# Editing a nanobody against an Erysipelothrix restriction endonuclease

The target is a restriction endonuclease from Erysipelothrix, or possibly one domain of it.

Target sequence: MSFISSLFKTRTPKHILEVRNQKEFINYFLELLPLLGYDSIQVPESKYAHGVNVVAKKDGMRCAFKIVFNPREVGTEPISELAAALVFHKAKIGIVVTNGAFTEKAEQYSNIKRINLWDVYHLDKLETRLNL

Starting nanobody, numbered sequentially rather than by an antibody scheme: QVQLVESGGGLVQSGDSLRLSCTASGRISNFNSMGWYRQAPGKRRELVADISRSGSIIYADSVKGRFTISRDNTKDTVYLQMNSLKPEDTAVYYCNAIGRKPRKHYWGKGTQVTVSS

Every structure and binding outcome here is computed, and nothing has been measured.

## Leucine in place of Ser54

With leucine in place of Ser54, the binder is predicted to hold the target far less firmly. In the starting design, our first incumbent, this CDR2 serine rests against the target's Glu107 and Leu117. The mutant has no reliable pose, so its contacts are unknown. Leucine might seem a natural partner for another leucine, but the space is probably too tight for it. Ser54 stays.

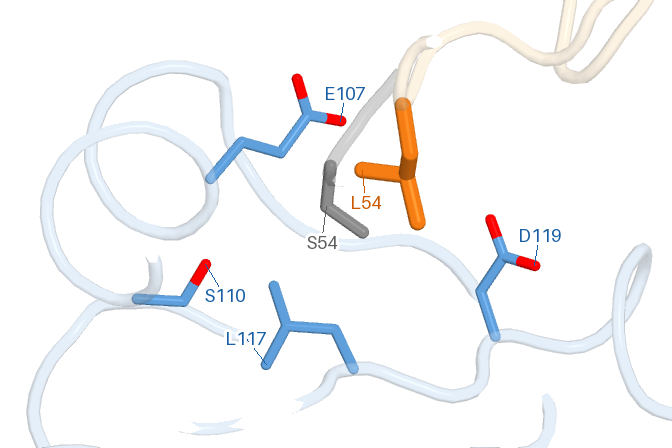
Leucine (orange) in place of the binder's Ser54 (gray), with the target's Glu107, Ser110, Leu117 and Asp119 in blue. These views use one predicted model apiece and draw its polar contacts as dashes; the text goes by what most predictions agree on, which may be fewer bonds.

## Glutamate in place of Arg103

With glutamate in place of Arg103, predicted binding is enhanced. The CDR3 arginine lies against the target's Tyr121, whereas the glutamate only grazes the target's Leu17, and the binder settles into a shifted pose.

The binder's Asn32 now hydrogen-bonds to the target's Tyr121 instead of Asp119. Framework Leu47 gains contact with the target's Arg129, and the binder's Ser54 gains a hydrogen bond to the target's backbone at Leu117. In exchange, the binder's Ser33 loses its hydrogen bond to the target's Lys125, and the binder's Arg53 loses its salt bridge to the target's Glu104. Since glutamate itself touches so little, the benefit plausibly comes from this rearrangement. The mutant becomes the incumbent.

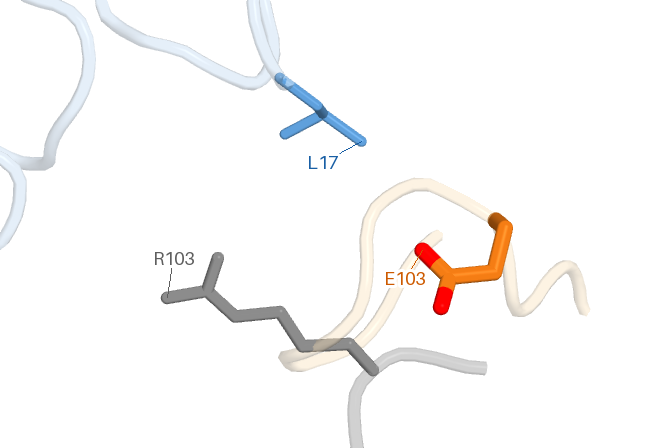
Glutamate in place of Arg103 near the target's Leu17, with the old binder laid onto the new pose.

## Arginine in place of Ser54

The mutant with arginine in place of Ser54 is predicted to bind far worse. The incumbent's serine touches the target's Glu107 and Leu117 and hydrogen-bonds to the latter's backbone. Arginine could in principle pair with the glutamate, yet no dependable complex emerges. As with leucine, bulk is the likely problem, and a complementary charge does not appear to make up for it. The incumbent stands.

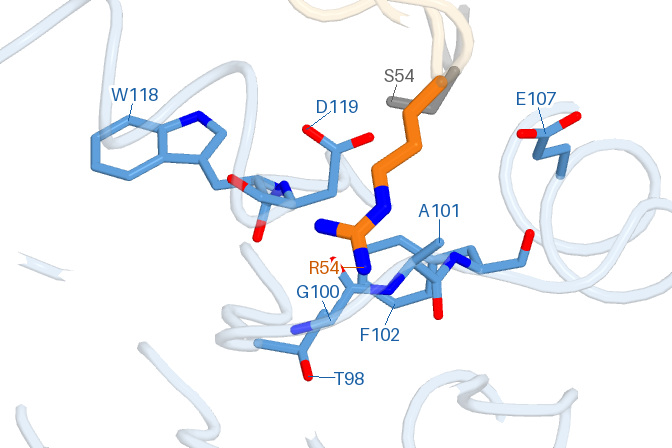
Arginine in place of Ser54, laid onto the incumbent's pose among target residues including Phe102, Glu107, Trp118 and Asp119.

## Lysine in place of Pro102

With lysine in place of Pro102, the binder is expected to grip the target much less firmly. This CDR3 proline sits against the target's Leu17 and Tyr121, and the mutant cannot be placed with confidence. Proline offers a compact nonpolar ring and also restricts the backbone of its loop. A flexible, charged lysine probably sacrifices both properties, and the edit is dropped.

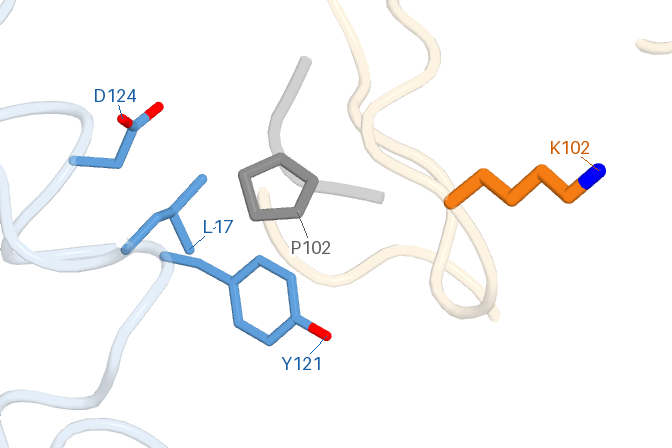
Lysine in place of Pro102, laid onto the incumbent's pose beside the target's Leu17, Tyr121 and Asp124.

## Alanine in place of Asp50

With alanine in place of Asp50, modelled binding is greatly reduced. The CDR2 aspartate lies against the target's Lys125 and forms a salt bridge with it, while the mutant finds no convincing pose. Covering a lysine at an interface costs it favorable interactions with water, and a well-placed carboxylate presumably repays that cost here. Alanine's methyl group cannot, and Asp50 is kept.

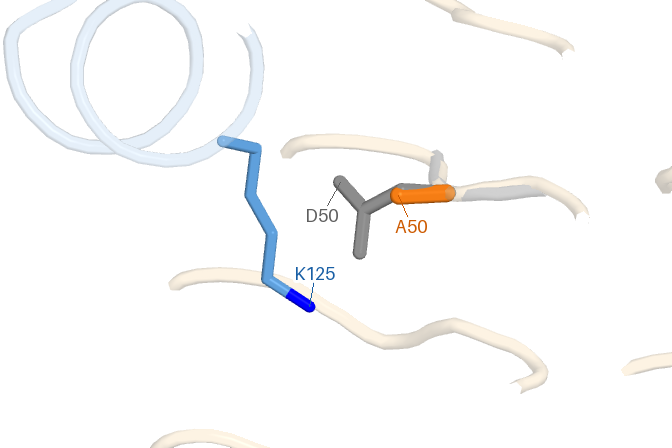
Alanine in place of Asp50, laid onto the incumbent's pose next to the target's Lys125.

## Tryptophan in place of Ser56

The mutant with tryptophan in place of Ser56 is computed to bind much worse. This CDR2 serine hydrogen-bonds to the backbone of the target's Leu117 and touches the target's His122. A side chain as short as serine can reach the opposing backbone only where the proteins come close, so a large indole ring probably does not fit. The mutant's placement is uncertain, and the incumbent remains.

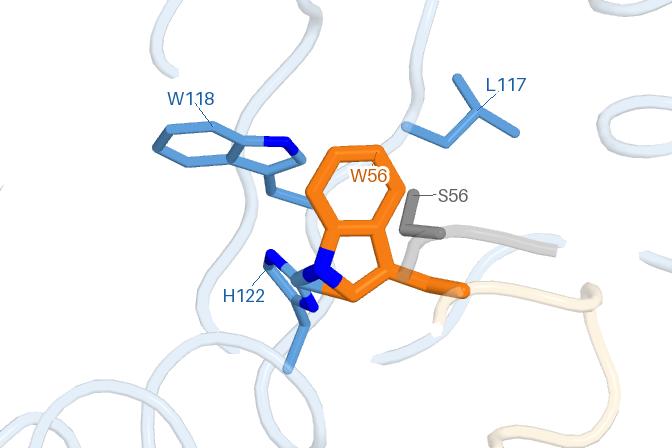
Tryptophan in place of Ser56, with the target's Leu117, Trp118 and His122.

## Histidine in place of Pro102

With histidine in place of Pro102, the binder's predicted hold is far weaker. Histidine has a ring that might stack on tyrosine, but no trustworthy pose shows it taking over proline's contacts with the target's Leu17 and Tyr121. Together with the lysine result, this suggests that proline's particular shape or backbone restraint matters. Pro102 stays.

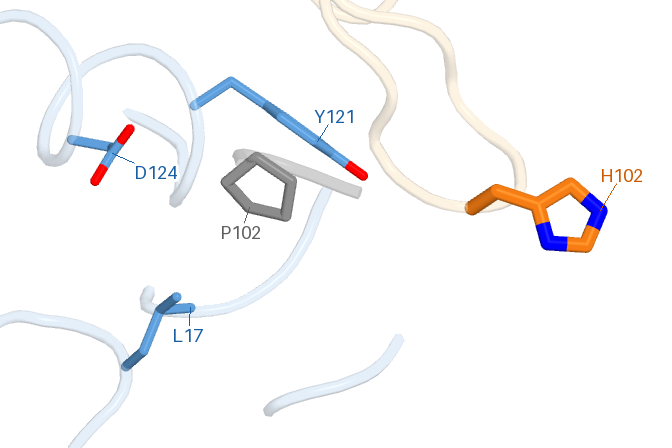
Histidine in place of Pro102, overlaid on the incumbent's pose with the target's Leu17, Tyr121 and Asp124.

## Glycine in place of Ile58

With glycine in place of Ile58, binding is expected to fall sharply. This CDR2 isoleucine nestles against His122, Lys125, Leu126 and Arg129 along a target helix. Even lysine and arginine have hydrocarbon stems that suit such a nonpolar partner. Glycine removes the whole side chain and loosens the backbone, either of which could explain why the mutant has no well-defined pose. The edit is discarded.

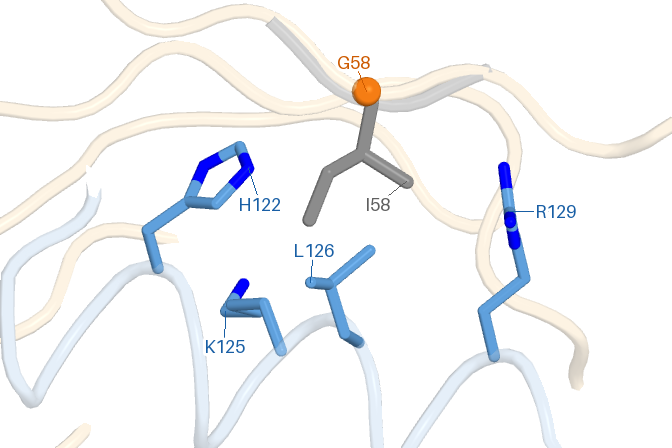
Glycine in place of Ile58, overlaid on the incumbent's pose with the target's His122, Lys125, Leu126 and Arg129.

## Glutamate in place of Asp50

The mutant with glutamate in place of Asp50 is predicted to bind far worse. It keeps the negative charge that pairs with the target's Lys125 and adds only a methylene group, yet it yields no reliable complex. The salt bridge seems to depend on exactly where the carboxylate sits, so an edit that looks conservative can still be costly. The incumbent keeps aspartate.

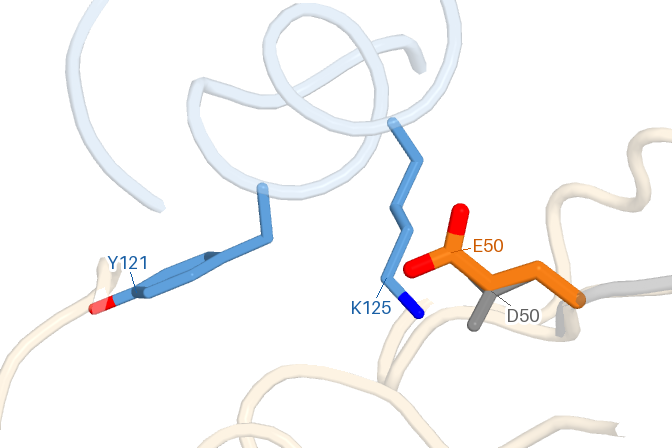
Glutamate in place of Asp50, laid onto the incumbent's pose beside the target's Tyr121 and Lys125.

## Isoleucine in place of Ser56

With isoleucine in place of Ser56, the binder is modelled as holding the target far less firmly. Isoleucine has no hydroxyl to bond with the backbone of the target's Leu117, and its branched side chain may crowd the target's His122. Without a credible pose we cannot separate these effects, but both isoleucine and tryptophan point to a need for something small and polar. Ser56 is retained.

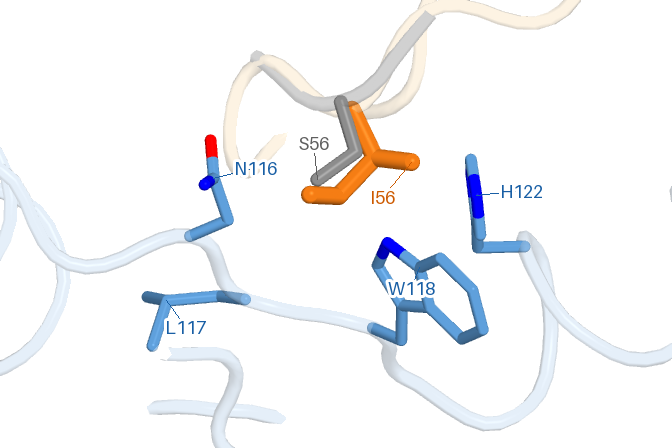
Isoleucine in place of Ser56, laid onto the incumbent's pose with the target's Asn116, Leu117, Trp118 and His122.

## Asparagine in place of Asp50

With asparagine in place of Asp50, computed binding is greatly reduced. Asparagine is about the size of aspartate and can form hydrogen bonds, but its neutral amide cannot keep the salt bridge to the target's Lys125. The mutant's pose is unresolved. Read alongside alanine and glutamate, it suggests that this position needs both a negative charge and a short reach. Asp50 stays.

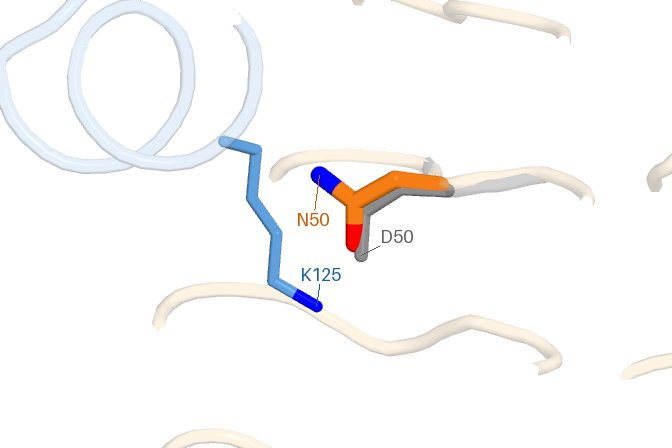
Asparagine in place of Asp50, overlaid on the incumbent's pose near the target's Lys125.

## Methionine in place of Ser54

The mutant with methionine in place of Ser54 is expected to bind much worse, and it settles into no clear pose. Methionine is flexible, but it lacks serine's hydroxyl and needs more room beside the target's Glu107 and Leu117. Like leucine and arginine, it is probably too large. Ser54 stays.

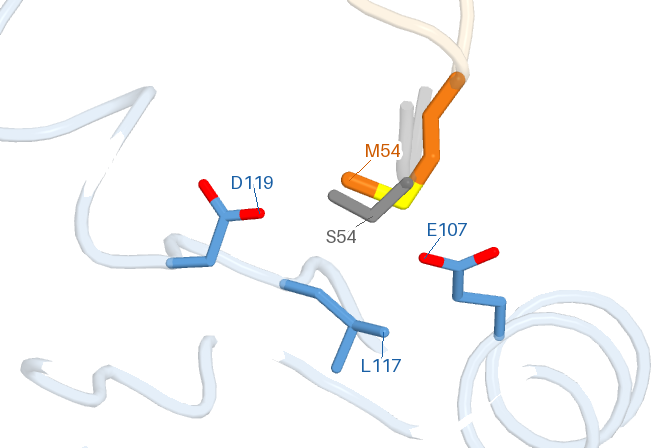
Methionine in place of Ser54, with the target's Glu107, Leu117 and Asp119.

## Tryptophan in place of Asn96

With tryptophan in place of Asn96, the binder is predicted to hold the target far less firmly. This asparagine, at the base of CDR3, hydrogen-bonds to the target's Lys125. Tryptophan removes the accepting oxygen and probably crowds the lysine, although the mutant's position is too uncertain to show this. The incumbent is unchanged.

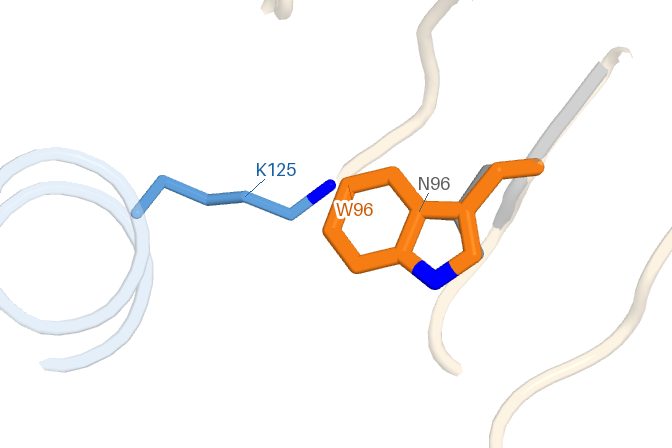
Tryptophan in place of Asn96, laid onto the incumbent's pose beside the target's Lys125.

## Threonine in place of Ile98

With threonine in place of Ile98, modelled binding is enhanced. The CDR3 isoleucine rests against the target's Tyr121 and Lys125. Threonine keeps the tyrosine contact and hydrogen-bonds to the lysine, and the binder's Ser33 regains its own bond to that lysine. Threonine is branched like isoleucine but carries a hydroxyl, which presumably suits the lysine's charged tip better than hydrocarbon does. This mutant becomes the incumbent.

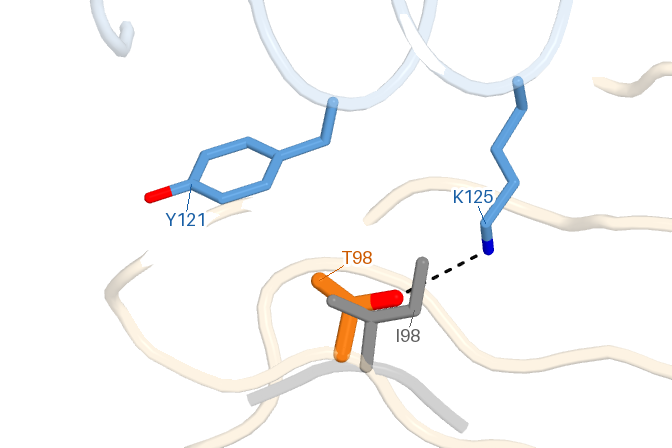
Threonine in place of Ile98, with the target's Tyr121 and Lys125.

## Arginine in place of Ser33

The mutant with arginine in place of Ser33 is computed to bind far worse. The CDR1 serine hydrogen-bonds to the target's Lys125, whereas arginine would bring bulk and a positive charge next to that lysine. Crowding and repulsion could both explain why no dependable pose appears. Ser33 is kept.

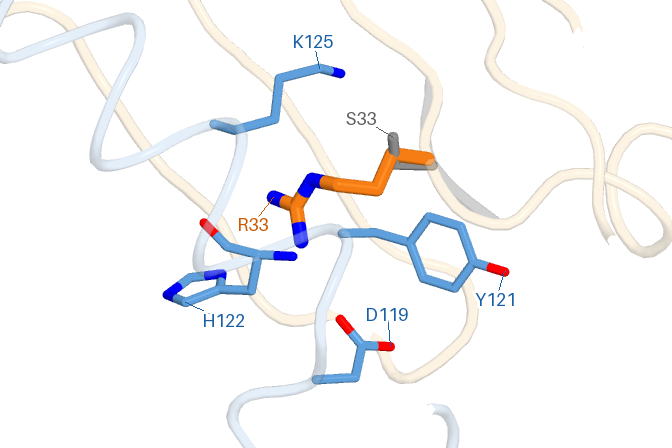
Arginine in place of Ser33, laid onto the incumbent's pose with the target's Asp119, Tyr121, His122 and Lys125.

## Phenylalanine in place of Asn32

With phenylalanine in place of Asn32, the binder is predicted to hold the target far more firmly. The CDR1 asparagine touches the target's Tyr121 and hydrogen-bonds to it. Phenylalanine gives up that bond, stays against the tyrosine and also reaches the target's Ala101. Elsewhere, the binder's Arg100 gains a salt bridge to the target's Glu73. Broader nonpolar contact and the new charge pair plausibly outweigh the lost bond, and the edit is carried forward.

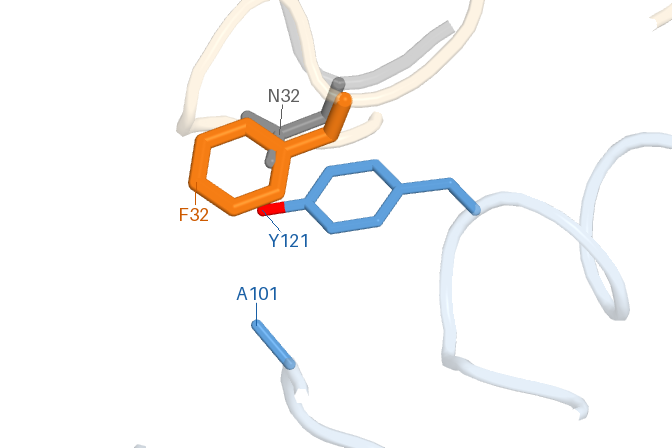
Phenylalanine in place of Asn32, with the target's Ala101 and Tyr121.

## What this target wants from a binder

The best design carries phenylalanine in place of Asn32, threonine in place of Ile98 and glutamate in place of Arg103. Its interface is modelled with confidence, and it is predicted to bind far better than the starting nanobody.

Final sequence: QVQLVESGGGLVQSGDSLRLSCTASGRISNFFSMGWYRQAPGKRRELVADISRSGSIIYADSVKGRFTISRDNTKDTVYLQMNSLKPEDTAVYYCNATGRKPEKHYWGKGTQVTVSS

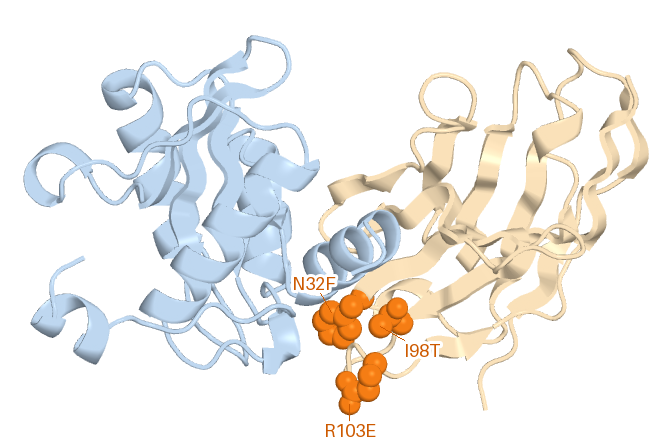
The final complex, with the target pale blue, the binder pale orange and its edited Phe32, Thr98 and Glu103 as orange spheres.

The predictions favor surrounding the target's Lys125 with short, oxygen-bearing side chains: the binder's Asp50 for the salt bridge, and Ser33, Asn96 and Thr98 for hydrogen bonds. Around this polar center they favor nonpolar contact, with the binder's Phe32 and Pro102 against the target's Tyr121, and the binder's Ile58 along the same helix. Binder positions 54 and 56 do best as small serines, which in the final design hydrogen-bond to the target's Glu107 and the backbone of its Leu117, respectively. At binder position 103, glutamate is preferred to arginine, apparently through an indirect effect.

The binder's Arg53 and Arg100 pair with the target's Glu107 and Glu73, while its Leu47 and the backbone of Tyr59 meet the target's Arg129, though no mutant tests these contacts.

On the binder, the predictions argue against bulk at positions 33, 54, 56 and 96, against changing the charge or length of Asp50, against removing the side chain of Ile58, and against trading Pro102 for a larger, polar residue.